Biochemist: The target is Thymocyte nuclear protein 1, with this sequence: MTARKRYWLMKSEPDAFSIDDLAKVKVEPWNGVRNYQARNFMRDGMQVGDGILFYHSNTKVPGIVGLATVASPAYPDDTQFDPKSDYHDPKSTRENPRWMLVDVAFDRKLKQVIALDEIKLHAEELGEGFPLVAKGNRLSVFPVTAAQWKLLLSLEKKS

The starting minibinder is: MTKEEVAKEMFSIVLGIRFEVRGVMRALAKQGAPEEVLERLLAIFLKAGYTHQFYSYLLARSDDPDKVLREHRRAMAGIKREFEDYVREIAQ

Predicted complex (target, then binder):
Amino acid sequence: MTARKRYWLMKSEPDAFSIDDLAKVKVEPWNGVRNYQARNFMRDGMQVGDGILFYHSNTKVPGIVGLATVASPAYPDDTQFDPKSDYHDPKSTRENPRWMLVDVAFDRKLKQVIALDEIKLHAEELGEGFPLVAKGNRLSVFPVTAAQWKLLLSLEKKS
Amino acid sequence: MTKEEVAKEMFSIVLGIRFEVRGVMRALAKQGAPEEVLERLLAIFLKAGYTHQFYSYLLARSDDPDKVLREHRRAMAGIKREFEDYVREIAQ
């Protein structure tokens, strides 16, 4: 009946869409993912109610800035069909869409950012394969174990 | 109907409700609506998602997909009515 709750980390550039933007609109489609592994996590792995670490990337202090919740089943990312979109994919069709996404609902903003530099101090406990601490990994959507979730959120108290 | 046909129909229904609720939420957020209003609409949005997920689970295990579709339709009609009633309430 109920599936085990899963946890995810999802990266966003705050100049494009920040945790404050999510707080304002309450729910937003997670448009623009064009990596097959990240798409597969959203399409095949996520369920409504799963926890999300909202992460700000490509900014002065990258890190975890908030919590969100998976808010829908996976469905086609409509930006792939829009020639005016930066995320247009001319090889994708409505009959066979290449890109899927979920809606993401705001949960809360953290009191302070859990900075990437601080997260890296816990690399051994997180594991060498955890994408935030692995060299060269650029994956923007990935699973987080319950243990990693608990560890990462415990860092908010230290700030 | 086959399981595949039922799944497509159920998916279409939940996407329609989500689209409507999100549209109203975005419009009200732009107008500066109270947090309570936006939180209530978010709860309805999430209820539609959870309800769809539950019936998708049942469909996968069912020998009677038409029954699952009927129950999904009934549940979604209730959620749509809850949404419409609340929209009327806040429009007064």
């Amino acid at each position: 009946m109920t599936a085990r709750k899963r946890y995810w980390l999802m990266k966003s550039e705050p100049d494009a869409f920040s945790i404050d933007d999510l707080a304002k609109v309450k729910v937003e489609p997670w448009n623009g993912v064009r990596n097959y592994q990240a798409r597969n996590f959203m399409r095949d792995g996520m369920q409504v109610g799963d926890g999300i670490l909202f992460y700000h990337s490509n900014t002065k202090v990258p890190g975890i800035v908030g919590l969100a919740t998976v808010a829908s089943p996976a469905y086609p990312d409509d930006t792939q069909f829009d020639p005016k979109s930066d995320y247009h994919d001319p090889k994708s069709t409505r009959e066979n869409p290449r890109w899927m996404l979920v809606d993401v609902a705001f949960d809360r903003k953290l009191k302070q950012v859990i900075a990437l530099d601080e997260i890296k101090l816990h690399a051994e406990e997180l594991g060498e394969g955890f994408p935030l601490v692995a060299k060269g990994n650029r994956l923007s959507v990935f699973p987080v174990t319950a243990a990693q979730w608990k560890l990462l959120l415990s860092l908010e108290k230290k700030s | 109907m086959t399981k595949e046909e039922v799944a497509k129909e159920m998916f279409s229904i939940v996407l329609g409700i989500r689209f409507e609720v999100r549209g109203v939420m975005r419009a009200l957020a732009k107008q500066g609506a109270p947090e309570e209003v936006l939180e209530r609409l978010l709860a309805i949005f999430l209820k539609a998602g959870y309800t769809h997920q539950f019936y998708s689970y049942l469909l996968a295990r069912s020998d009677d997909p038409d029954k699952v579709l009927r129950e999904h339709r009934r549940a979604m009609a209730g959620i749509k009515r809850e949404f419409e009633d609340y929209v009327r309430e806040i429009a007064q």

All structures and binding changes discussed here are computed predictions, unconfirmed by measurement.

What happens to affinity when F45→Y is introduced into the binder?

Structural biologist: Predicted affinity falls. F45, on the binder's second helix, lies against target V27, A71 and D103. Tyrosine adds only a hydroxyl, which may be awkward to accommodate in this design, but the variant cannot be placed reliably on the target, so the cause is uncertain. The start remains the incumbent, our best design so far.

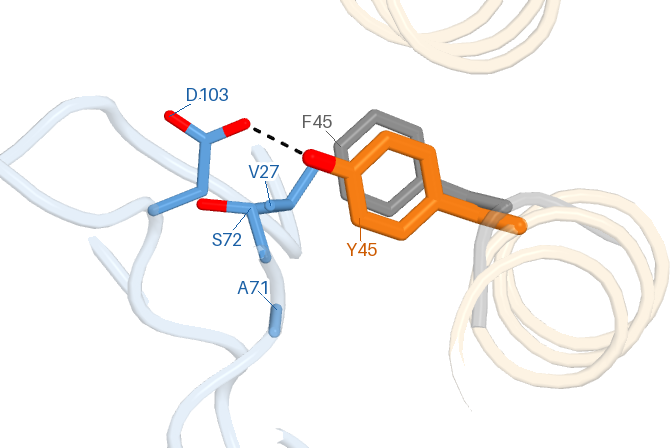
Binder F45→Y, with the old side chain in gray, the new one in orange, and target V27, A71, S72 and D103 in blue. The close-ups each come from a single predicted structure, whose polar contacts are dashed; the text follows the consensus of the predictions, so the two can differ.

Biochemist: What consequence does L15→V have for binding?

Structural biologist: Binding is predicted to weaken. L15, on the binder's first helix, rests against target Y75. Valine is shorter and less favorable in a helix, either of which might matter here, but its contacts cannot be modelled with confidence.

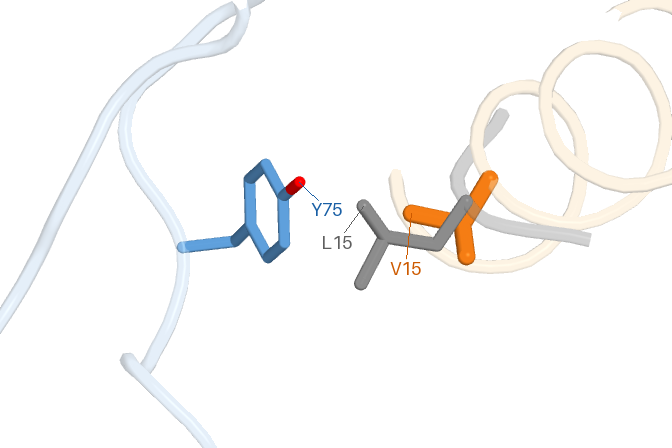
Binder L15→V beside target Y75.

Biochemist: If L42→F were the only difference from the incumbent, would binding remain the same?

Structural biologist: No, it is expected to decrease sharply. Binder L42, on the second helix, just grazes target K26, V27, A105 and F106. No dependable arrangement emerges for the variant, so I can only infer that a bulky, rigid ring fits this space poorly.

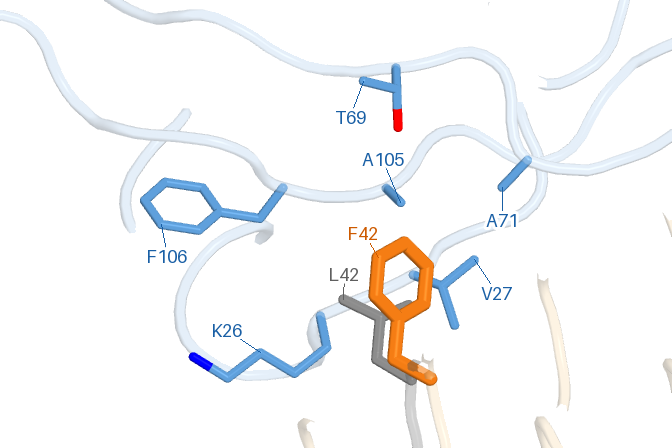
Binder L42→F among target K26, V27, T69, A71, A105 and F106.

Biochemist: What happens to affinity with F11→R?

Structural biologist: Computed affinity falls steeply. F11, on the binder's first helix, sits against the rings of target P73 and Y75. Arginine brings a charge to that largely nonpolar patch, a plausible mismatch, although how this design would sit on the target is unclear.

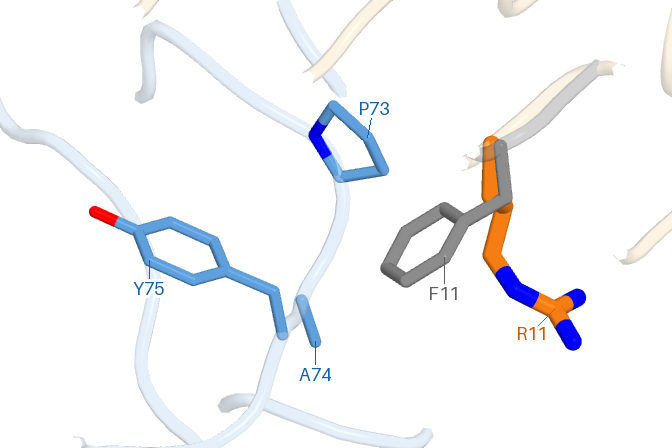
Binder F11→R, with the variant laid onto the earlier design's pose, near target P73, A74 and Y75.

Biochemist: What does M25→N do to binding?

Structural biologist: Modelled binding becomes much weaker. Binder M25, on the first helix, lies across target K26 and V27. Methionine suits valine and the hydrocarbon stem of lysine, and short, polar asparagine probably cannot replace that packing. There is no trustworthy placement of the variant to confirm this.

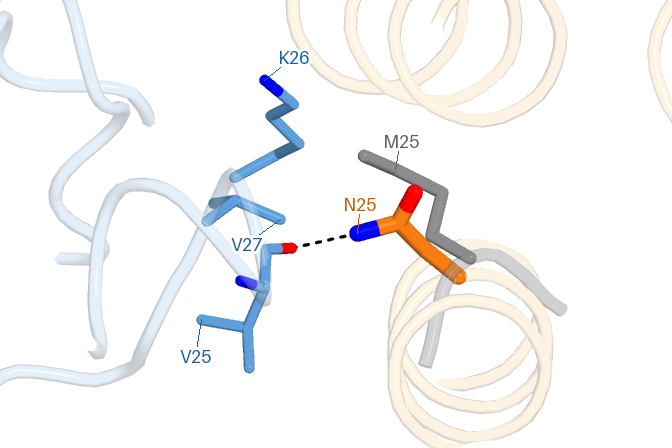
Binder M25→N beside target V25, K26 and V27.

Biochemist: If F11→L were the only change, would binding stay the same?

Structural biologist: No, it is predicted to increase greatly, and this design becomes the incumbent. Leucine keeps the contact with target P73 and gives up Y75. Elsewhere, binder R22 moves its salt bridge from target D103 to E28, and binder R18 leaves target S72. A smaller nonpolar side chain may let the first helix settle more comfortably, though the contacts alone do not explain so large a gain.

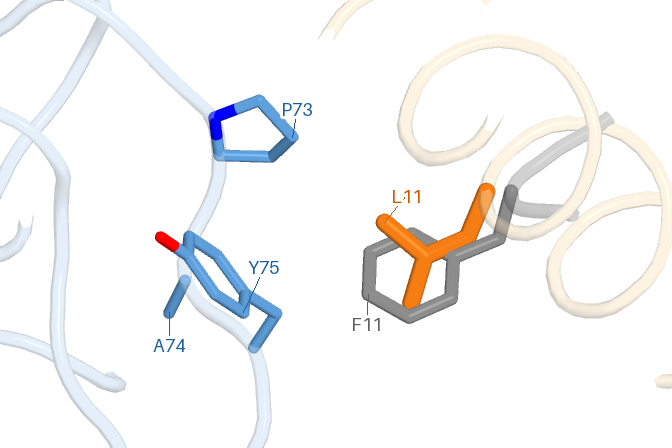
Binder F11→L beside target P73, A74 and Y75.

Biochemist: What happens to affinity when R22→K is introduced?

Structural biologist: Predicted affinity drops a long way. R22, on the binder's first helix, lies against target V27 and P29 and pairs with E28. Lysine keeps V27 and pairs with D103 instead, but loses P29. Since the charge is preserved, arginine's reach and broad, flat tip seem to matter.

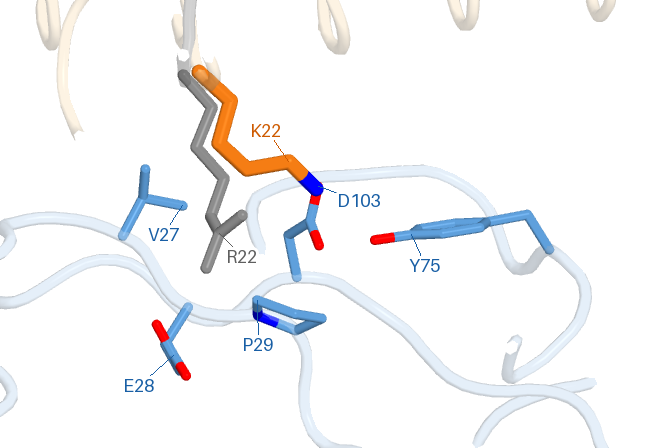
Binder R22→K among target V27, E28, P29, Y75 and D103.

Biochemist: What consequence does V14→S have?

Structural biologist: Binding is expected to become weaker. Binder V14, on the first helix, only brushes target P73, and serine makes no lasting contact. Its neighbors rearrange: binder L11 loses target P73 and binder R18 loses target Y75, while binder F19 and R22 pick up Y75 and R22 also pairs with target D103. Valine may therefore help position the helix while touching little itself.

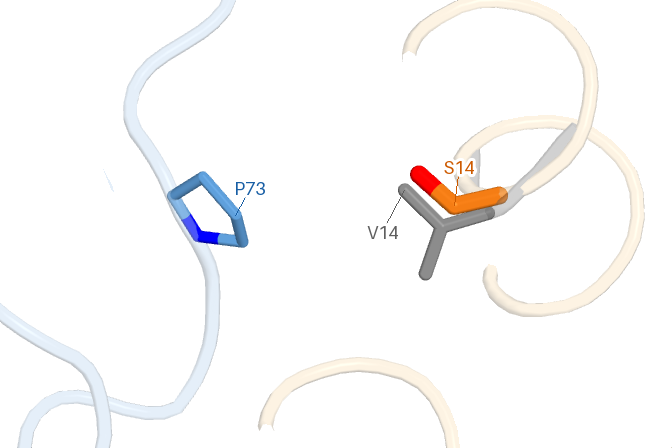
Binder V14→S near target P73.

Biochemist: If the binder's G49→S were the only difference, would binding remain the same?

Structural biologist: No, computed binding increases, making this the incumbent, with L11 retained. The glycine, on the second helix, scarcely reaches target V48 and A71. Serine nestles against V48 and hydrogen bonds to the backbone of A71, although binder L42 eases away from target K26. A small hydroxyl-bearing side chain appears to fill a gap while satisfying an exposed backbone group.

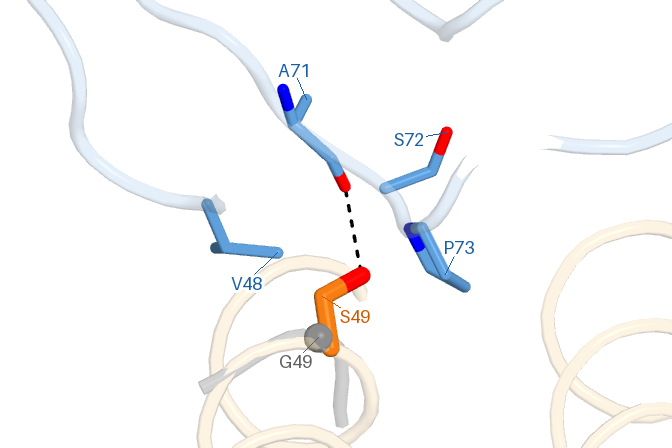
Binder G49→S beside target V48, A71, S72 and P73.

Biochemist: How does affinity respond to R18→L?

Structural biologist: Predicted affinity rises. R18, on the binder's first helix, contacts target Y75 and D103, with a hydrogen bond to the former and a salt bridge to the latter. Leucine trades these for contact with target S72. Binder R22 takes over both polar interactions, releasing target E28 and the V27 backbone. Binder F19 also meets Y75, while binder L42 loses its packing against V27. Perhaps one arginine serves this patch better than two close together. L18 joins L11 and S49 in the incumbent.

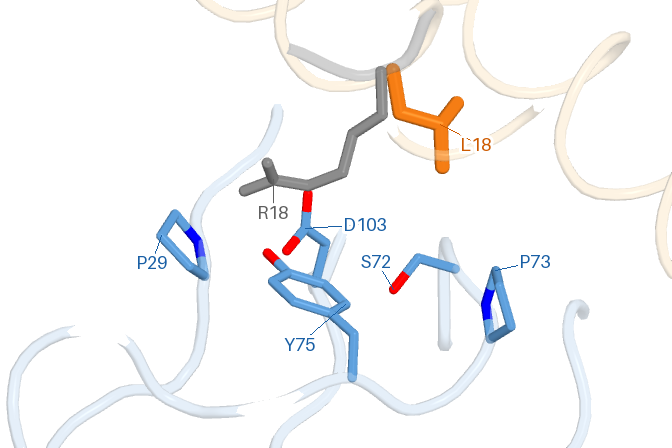
Binder R18→L among target P29, S72, P73, Y75 and D103.

Biochemist: What consequence does L46→M have for binding?

Structural biologist: Essentially none is predicted, so leucine stays. Both side chains reach from the binder's second helix to target A71, suggesting that methionine's extra length and flexibility find nothing more to use.

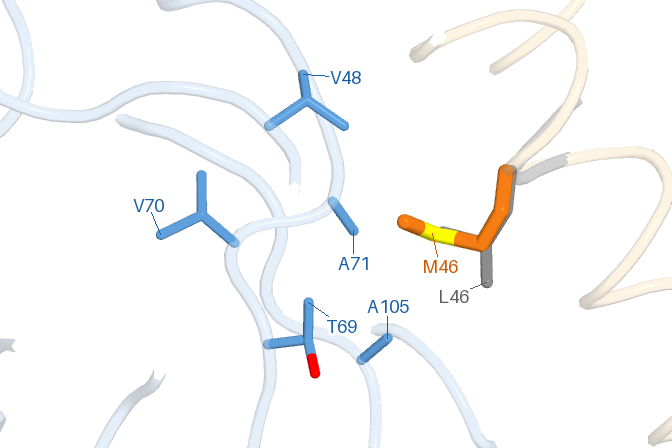
Binder L46→M near target V48, T69, V70, A71 and A105.

Biochemist: With L46→I as the only difference, would binding remain the same?

Structural biologist: Yes, modelled binding stays about the same. Isoleucine preserves the contact with target A71, so branching near the backbone seems tolerated. Binder L42 gains packing against target V27 and A105 without evident benefit, and the incumbent stands.

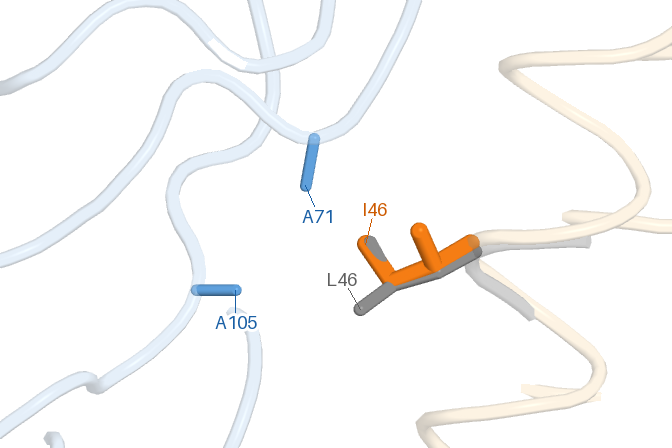
Binder L46→I beside target A71 and A105.

Biochemist: What happens to affinity when F45→Y is introduced into the present incumbent?

Structural biologist: Predicted affinity holds steady. Tyrosine keeps phenylalanine's contacts with target V27, A71 and D103 and adds a hydrogen bond to D103, which may only repay the cost of taking the hydroxyl out of water. The same mutation lowers predicted affinity in the starting design, so its effect apparently depends on the surrounding interface. F45 stays.

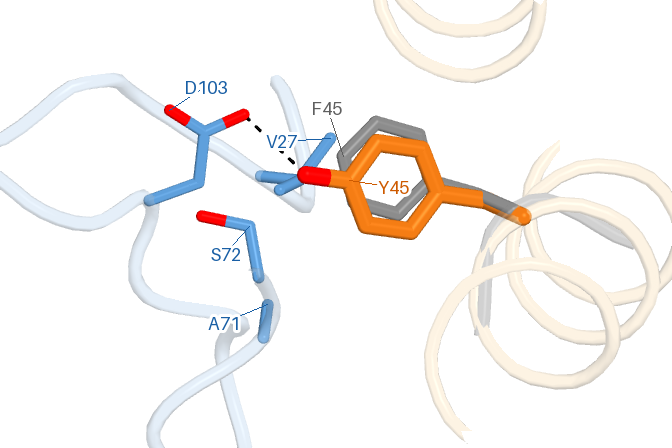
Binder F45→Y among target V27, A71, S72 and D103.

Biochemist: What does L18→M do to binding?

Structural biologist: Computed binding is about unchanged. Methionine meets target S72 as leucine does, and binder L42 gains contact with target V27. Either nonpolar side chain seems adequate at this first-helix position, and the incumbent keeps leucine.

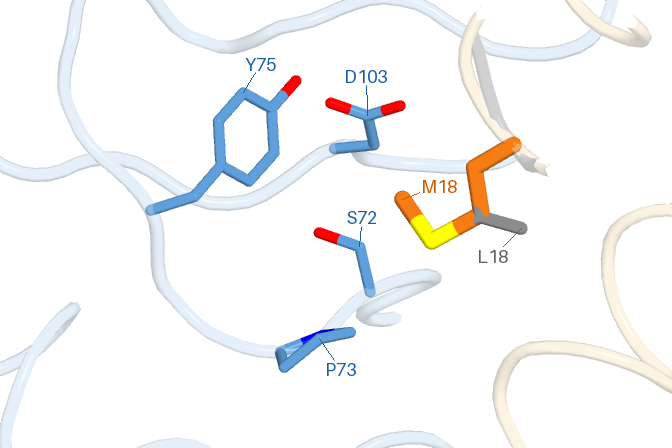
Binder L18→M near target S72, P73, Y75 and D103.

Biochemist: If L42→R were the sole change, would binding stay the same?

Structural biologist: No, it is predicted to decrease greatly. Binder L42 lightly touches target K26, V27 and A105. Arginine instead hydrogen bonds to the backbone of target F106, and binder E39 gains a salt bridge with target K26. Those new bonds do not explain the loss. Since phenylalanine also fares badly here, in the starting design, limited room is a reasonable inference.

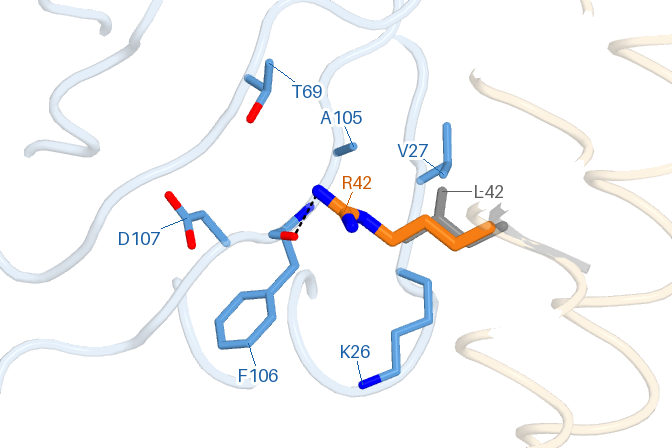
Binder L42→R among target K26, V27, T69, A105, F106 and D107.

Biochemist: What happens to affinity with L46→V?

Structural biologist: It is expected to hold steady. The shorter valine loses regular contact with target A71, while binder E39 pairs with target K26. Either the lost contact contributes little or the salt bridge compensates. The mutation is not carried forward.

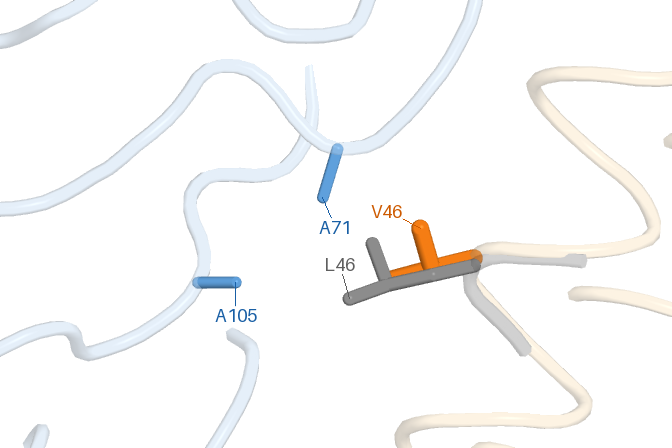
Binder L46→V near target A71 and A105.

Biochemist: What consequence does L15→V have in the present incumbent?

Structural biologist: Predicted binding is much the same, so L15 stays. Valine still reaches target Y75, and binder L11 now touches that ring too. This support may explain why a mutation that sets back the starting design is tolerated here.

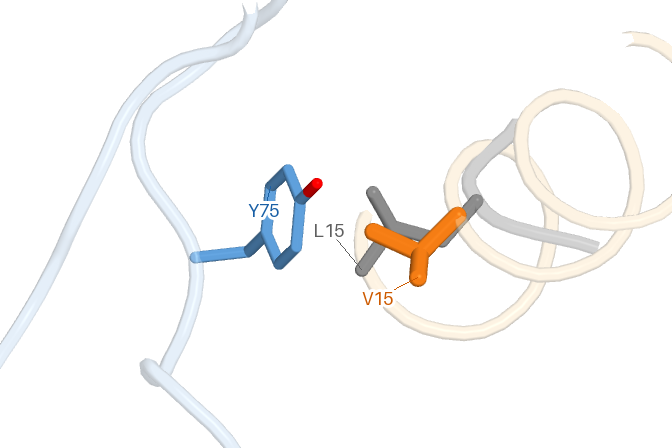
Binder L15→V next to target Y75.

Biochemist: If R61→I were the only difference, would binding remain the same?

Structural biologist: Yes, approximately, according to the prediction. Neither arginine nor isoleucine at this position on the binder's second helix makes a persistent target contact, so removing the charge probably matters little to the interface. R61 stays.

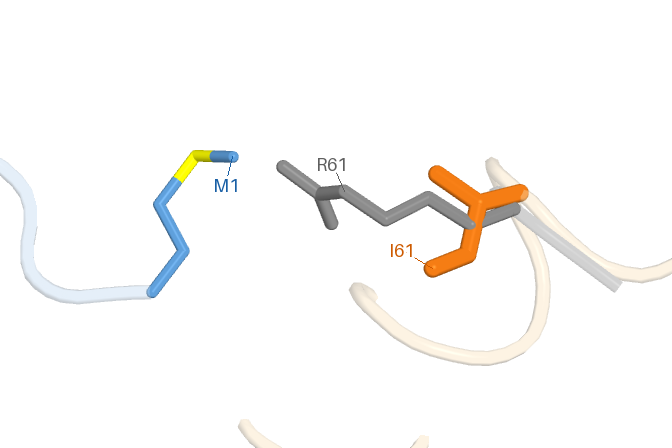
Binder R61→I with target M1.

Biochemist: Which design is best overall?

Structural biologist: The one carrying F11→L, G49→S and R18→L. It is predicted to bind far better than the start, with a confidently modelled interface. Its sequence is: MTKEEVAKEMLSIVLGILFEVRGVMRALAKQGAPEEVLERLLAIFLKASYTHQFYSYLLARSDDPDKVLREHRRAMAGIKREFEDYVREIAQ

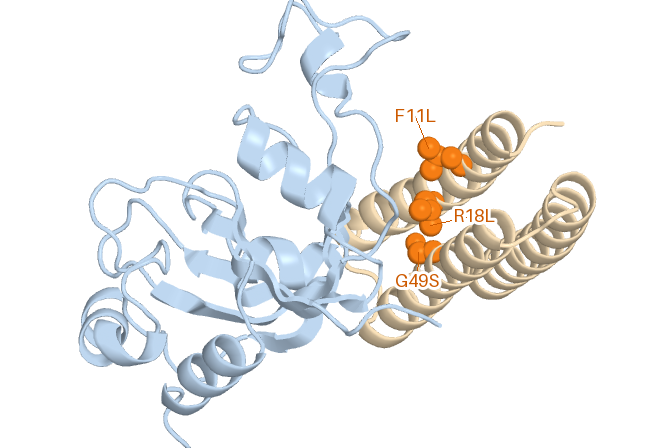
The whole final complex, with the target in pale blue, the binder in pale orange and the side chains that differ from the start as orange spheres.

Biochemist: What does this target want from a binder?

Structural biologist: The predictions favor two helices presenting well-fitted nonpolar side chains, with a few precisely placed polar groups. On the first helix, that means leucine at 11 against target P73, leucine or methionine at 18 against target S72, and L15 and F19 against target Y75, with V14 apparently in support. Position 22 favors arginine, which spans target V27 and P29 while bonding to Y75 and D103. Position 25 favors methionine across target K26 and V27.

On the second helix, they favor an aromatic ring at 45 over target V27, A71 and D103, serine at 49 for the backbone of target A71, and leucine at 42. Binder Y50, H52 and Q53 extend the interface around target V48 and P73, binder L38 and E35 meet target K26, and binder R26 pairs with target E28, though no mutation tests these. Binder position 46 accepts several nonpolar side chains.

The predictions argue against arginine or phenylalanine at binder positions 11 and 42, small polar replacements at 14 and 25, and lysine at 22. Valine at 15 and tyrosine at 45 are tolerated only in the improved design. Throughout, they favor an added hydrogen bond or salt bridge only where the side chain making it also appears to fit.